The target was KH homology domain-containing protein 1B from murine rodents, possibly just one domain of it. Its binding site spanned helices and loops, mixing hydrophobic side chains with charged ones.

Target sequence: MSDLRRKGWWNVPDYFYSPLVFDMEEDQEDYIFGPDDEYLHTLEVHSNTLIQLERWFSPTGQTRVTVVGPLKARLWVMDMIRKVGSKNTLDKIKGKLMLLHIRSHPLTDQDLQIHLISGSSCWFPD

Starting nanobody sequence: QVQLVESGGGLVQAGGSLRLSCAASGLSITILLMGWFRQAPGKEREFVAAIIINGETFYADSVKGRFTISRDNSKNTQYLQMNSLKPEDTAVYYCAALVRPADSPLDFAGYWGQGTQVTVSS

Numbering ran sequentially along each chain, without an antibody scheme. All structures and changes in binding came from computation, and none from experiment.

At the start, the binder's CDR2 lay across the helices: I52 met target L97, N54 met target L100, and F58 covered target T89, K92, I93 and K96. Binder E56 hydrogen-bonded to target Y31 and formed a salt bridge with target K96. Framework F47 rested on target T89, L90 and I93. Binder L33 in CDR1 and L98 in CDR3 shared target W123, while L106, also in CDR3, reached target T108 and Q110.

The first candidate changed the binder's L to S at position 32, P to G at position 101 and P to S at position 105. The predicted effect was negative. None of these residues had more than a glancing contact, but the binder shifted, its L106 leaving target T108 for H101. Losing two prolines may have loosened CDR3, though no single cause was isolated.

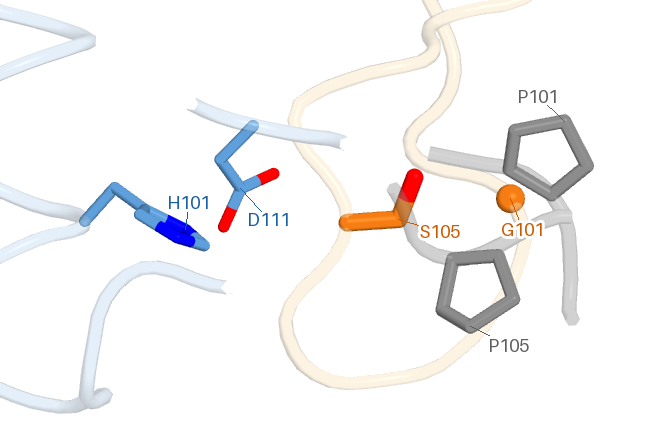
P to S at position 105 and P to G at position 101 near target H101 and D111, with old side chains gray, new ones orange and target residues blue. Here and below, any dashes link polar atoms that lie close in one sampled model; the text counts only contacts that most of the models share.

Replacing L with F at position 106 was predicted to be harmless but no help, so the starting design remained the running best. The ring kept the packing on target T108 and the residue made a backbone hydrogen bond to target Q110, suggesting room for a larger hydrophobe.

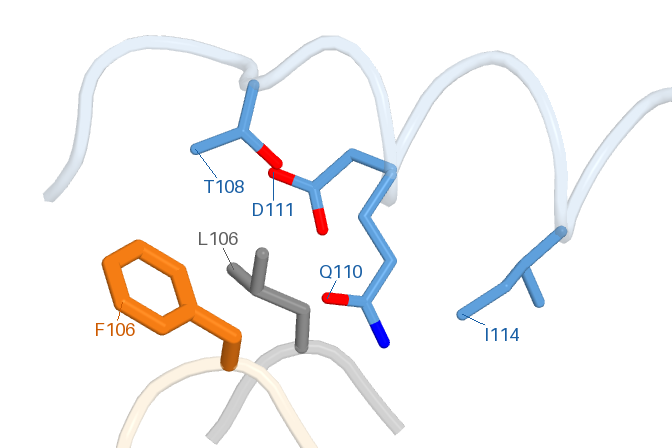
L to F at position 106, with target T108, Q110, D111 and I114.

Next came I to S at position 29, P to G at position 101 and G to A at position 110, together expected to enhance affinity. Of the new residues only A110 reached the target, grazing its P125. Elsewhere, binder L33 gained target I93, binder S104 hydrogen-bonded to target D111 and binder P105 settled on target H101, although L106 lost target T108. The benefit was probably indirect, through loop conformation. All three replacements were carried forward.

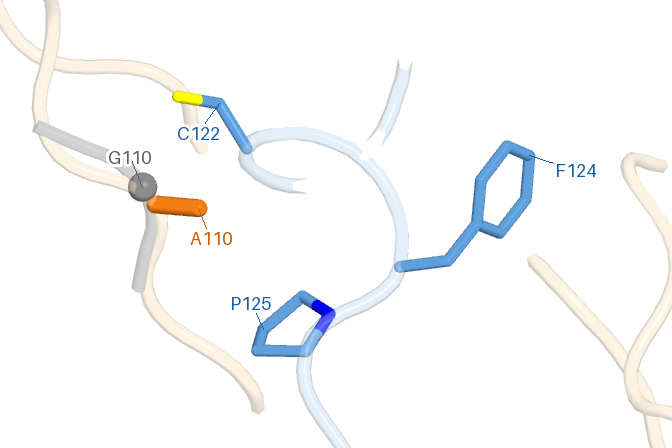
G to A at position 110, with target C122, F124 and P125.

On that background, P to S at position 105 with A to I at position 109 was predicted to be helpful. Binder S105 only brushed the target and I109 had no lasting contact, but their neighbours rearranged. Binder R100 hydrogen-bonded to target H101, and binder L106 gained packing and a backbone hydrogen bond with target D111. This apparently outweighed contacts lost by binder L33, S104 and D107, and the candidate became the running best.

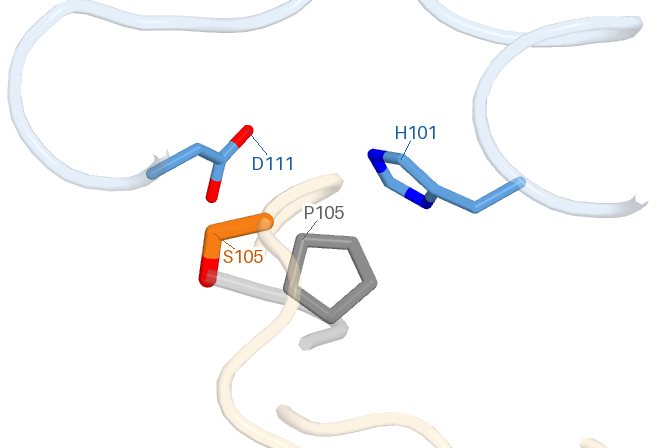
P to S at position 105, with target H101 and D111.

Changing F to E at position 58 and L to N at position 106 was expected to reduce affinity sharply. Binder E58 formed salt bridges with target K92 and K96, but retained only target I93 from the ring's broad footprint. Binder N106 kept target D111 while losing W76 and H101, and the pose moved. The new charge pairs seemed poor compensation for the lost nonpolar packing.

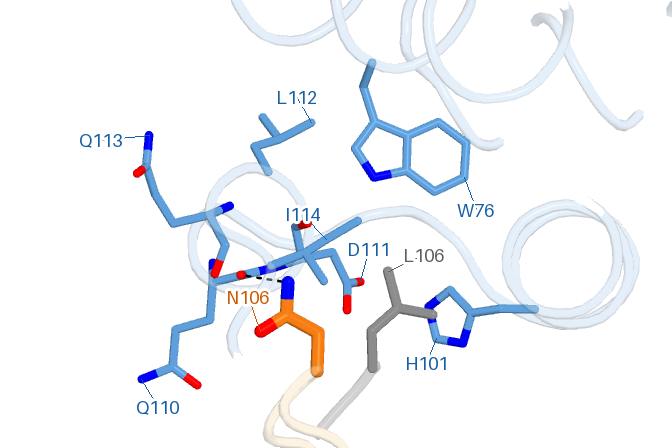
L to N at position 106, with target W76, H101 and Q110 through I114.

For R to K at position 100 with L to R at position 106, the predicted effect was strongly negative. Binder K100 exchanged the hydrogen bond to target H101 for a salt bridge with target D111. Binder R106 abandoned the leucine's seat among target W76, H101 and D111 and merely skimmed I114, plausibly because a long, charged side chain fitted that spot badly.

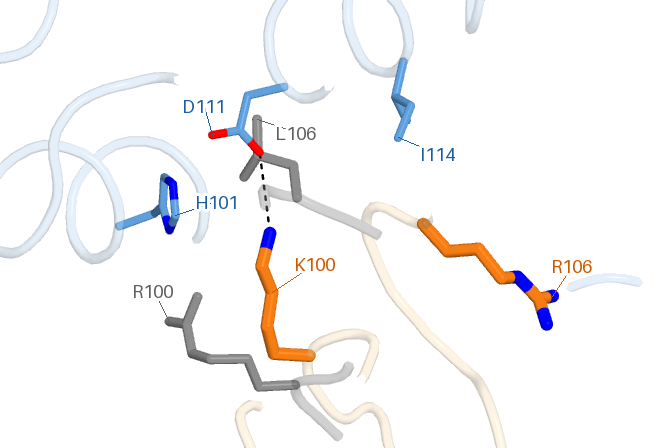
L to R at position 106 and R to K at position 100 near target H101, D111 and I114, with the old binder superposed on the new pose.

Pairing E to V at position 56 with R to K at position 100 was predicted to be very harmful. Neither new residue held on to the target. Valine could not reproduce the glutamate's bonds to target Y31 and K96, and the lysine let go of target H101. New hydrogen bonds from binder S104 and S105 did not appear to cover the loss.

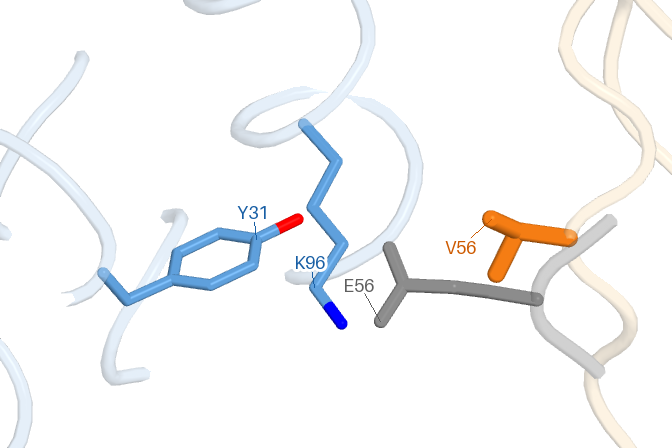
E to V at position 56, with target Y31 and K96.

Another candidate combined L to H at position 33, F to Y at position 58 and L to H at position 106, and was expected to reduce affinity greatly. It could not be placed reliably on the target, so there were no new contacts to interpret. Polar histidines may have been poor substitutes for leucines that had lain against target F124 and W76.

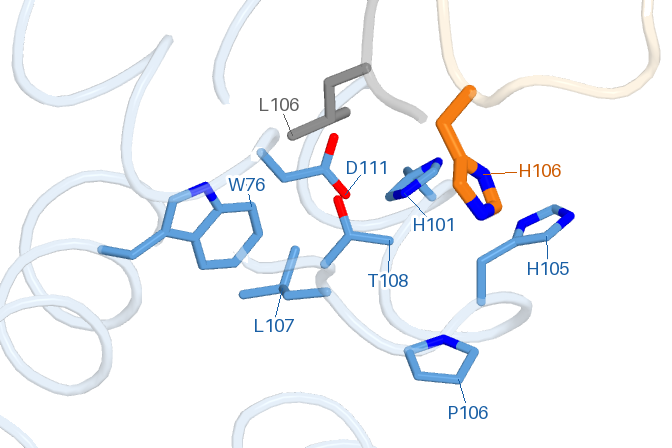
L to H at position 106, superposed on the earlier pose, with target W76, H101, H105 through T108, and D111.

The predicted effect of L to P at position 98, S to E at position 105 and L to I at position 106 was severely negative. Binder P98 kept target W123 but lost F124, while E105 brought a negative charge near target D111. Binder I106 only grazed target Q110 and D111, hinting that shape mattered there as well as hydrophobicity. Any of the three could have contributed.

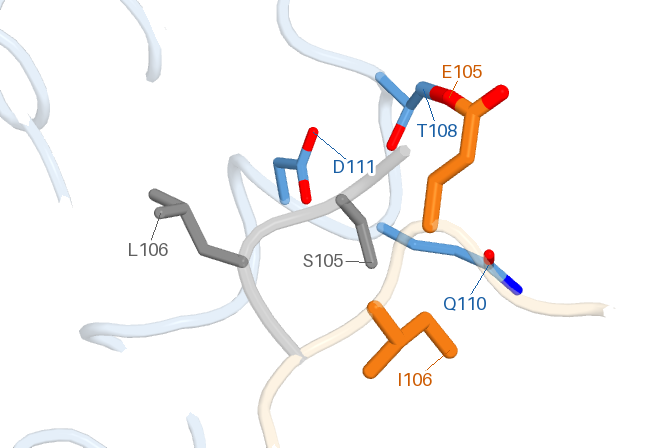
L to I at position 106 and S to E at position 105 near target T108, Q110 and D111, with the old binder overlaid on the new pose.

With N to D at position 54 and D to G at position 103, the predicted effect was neutral, and neither was kept. Binder residue 54 traded packing on target L100 for a salt bridge with target K96, apparently an even exchange. Position 103 had no persistent contact either way.

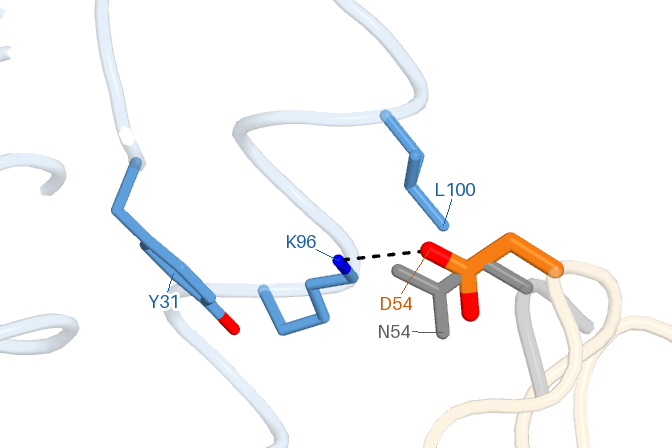
N to D at position 54, with target Y31, K96 and L100.

Together, L to V at position 33, N to K at position 54 and L to M at position 98 were predicted to be harmful. Binder V33 found target I93, L97 and W123, binder K54 stayed on target L100, and binder M98 lay against target C122 and W123. However, positions 33 and 98 both released target F124, and binder I52 lost target L97. The original packing may have mattered more than what replaced it.

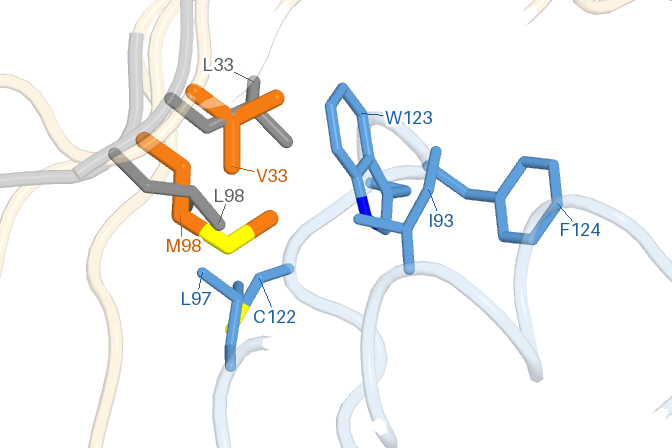
L to V at position 33 and L to M at position 98, with target I93, L97, C122, W123 and F124.

A candidate carrying F to Y at position 58, S to A at position 105 and D to T at position 107 was expected to reduce affinity substantially. Binder Y58 kept the ring's packing and added a hydrogen bond to target K96, while A105 met target H101. Binder residues 100, 106 and 107 lost hydrogen bonds to target H101, D111 and Q110, respectively, though S104 gained one. These mixed changes did not explain so large a drop.

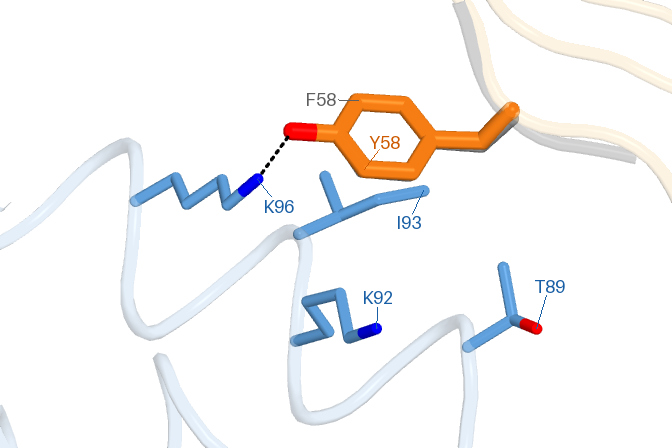
F to Y at position 58, with target T89, K92, I93 and K96.

For D to H at position 107 plus A to I at position 110, the predicted effect was negative. Binder H107 gave up the hydrogen bond to target Q110, and the bulkier I110 still only brushed target W123 and P125. Framework W112 also came off target F124, so the cost could have arisen at either patch.

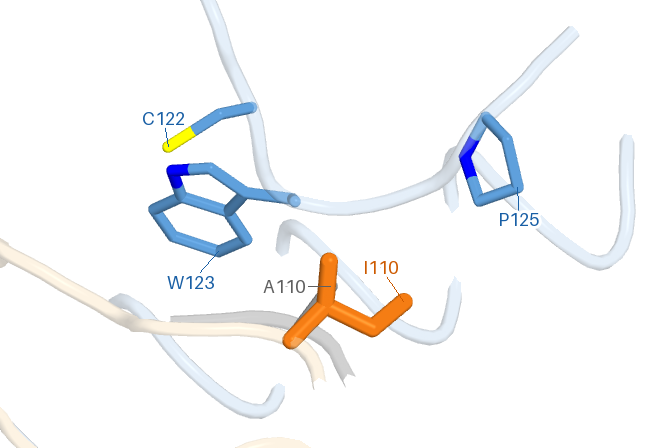
A to I at position 110, with target C122, W123 and P125.

Introducing L to E at position 32, E to S at position 56 and R to K at position 100 was predicted to be highly harmful. No dependable arrangement of the complex emerged. Serine, short and uncharged, would have been unlikely to bridge target Y31 and K96 as glutamate had, but its share of the loss was unknown.

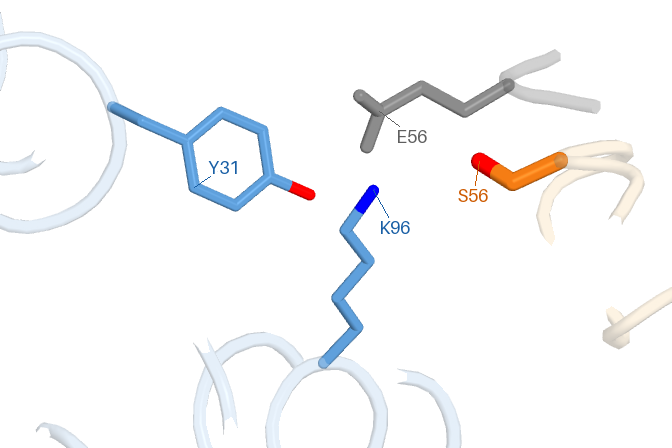
E to S at position 56, with target Y31 and K96.

A single replacement, R to P at position 100, was expected to enhance affinity. The proline made no stable contact, and the hydrogen bond to target H101 disappeared, as did binder L106's backbone bond to target D111. In return, binder F37, L98 and S104 gained packing on target L90, P125 and Q110, respectively. Proline restricts the backbone and may have held CDR3 in a better-fitting shape. This became the running best.

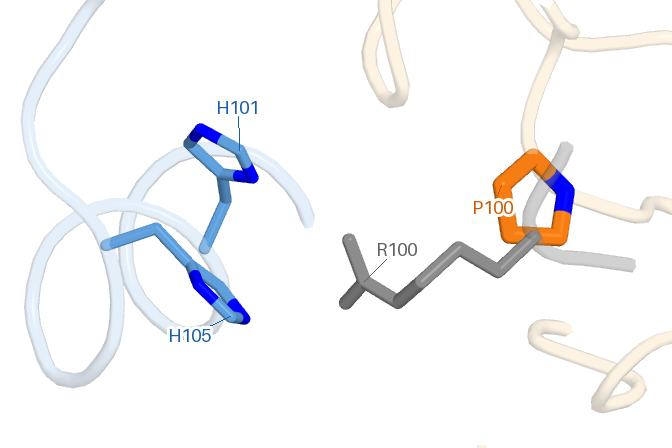
R to P at position 100, with target H101 and H105.

Combining L to V at position 33, E to K at position 56 and L to V at position 106 had a strongly negative predicted effect. The binder's placement was too uncertain to read contacts from. In the earlier pose, the lysine would have faced a like charge in target K96, and the valines would have had less reach toward target F124 and W76.

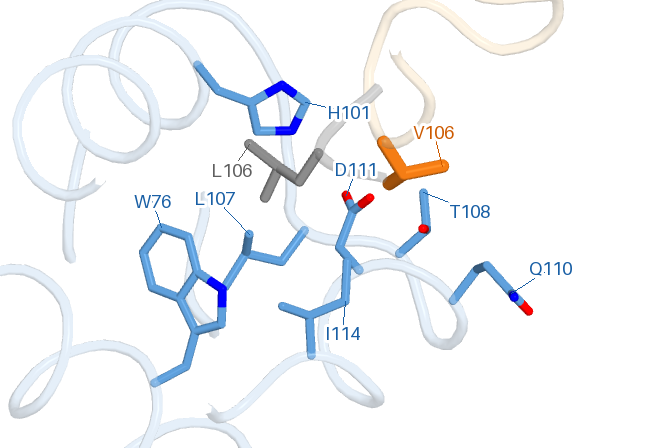
L to V at position 106, overlaid on the earlier pose, with target W76, H101, L107, T108, Q110, D111 and I114.

Changing S to T at position 104 and D to G at position 107 was predicted to be harmful. Binder T104 preserved the serine's contacts with target Q110 and D111 and added I114, which binder G107 now scarcely reached. Farther away, binder A96 and L98 lost target F124, and L98 also lost target P125, perhaps because glycine slackened the loop.

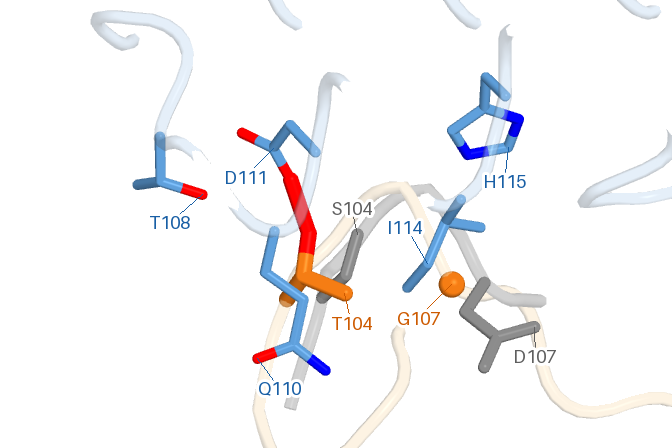
S to T at position 104 and D to G at position 107, with target T108, Q110, D111, I114 and H115.

The replacement of F to Y at position 108 was expected to leave affinity about unchanged, and was not adopted. The ring still sat on target L97 and W123, and its added contact with target K94 brought no evident benefit.

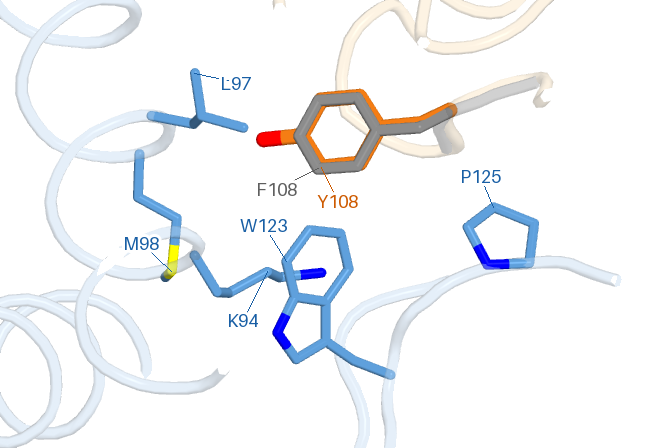
F to Y at position 108, with target K94, L97, M98, W123 and P125.

The best design overall was the candidate that introduced P100, which also carried S29, G101, S105, I109 and A110. It was predicted to bind far better than the starting nanobody, with a confidently modelled interface.

Final sequence: QVQLVESGGGLVQAGGSLRLSCAASGLSSTILLMGWFRQAPGKEREFVAAIIINGETFYADSVKGRFTISRDNSKNTQYLQMNSLKPEDTAVYYCAALVPGADSSLDFIAYWGQGTQVTVSS

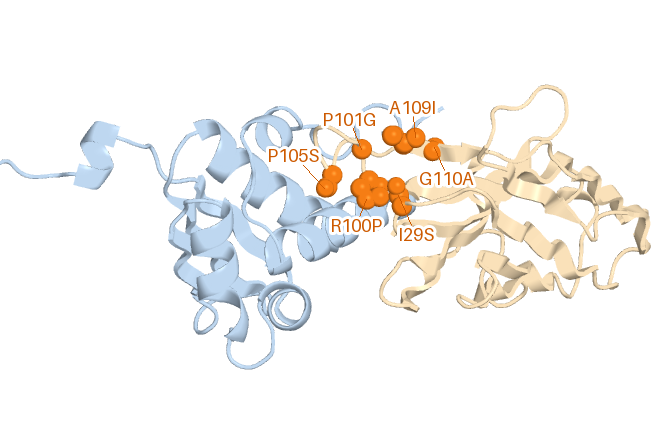
The final complex, with the target pale blue, the binder pale orange and side chains that differ from the start as orange spheres.

The predictions favored a binder that covered the target's helices with hydrophobic side chains, namely F47, I52 and F58, beside a glutamate at position 56 for target Y31 and K96. Binder L33, L98, F108 and W112 supplied aliphatic and aromatic surface around target W123, F124 and P125. Position 106 suited leucine, against target W76, M98, H101 and D111, although phenylalanine was tolerated in the starting design. Small polar residues, binder S104 and D107, served the patch at target Q110, D111 and I114.

The predicted gains came from residues with little direct contact, most clearly proline at position 100, which suggested tuning the shape of CDR3 while preserving its anchors. The predictions disfavored candidates that removed the binder's acids at 56 or 107, replaced its leucines at 33 or 98, or put polar or beta-branched residues at 106, though each of those replacements was tested only in combination. They also gave no reason to sacrifice established packing for an extra salt bridge.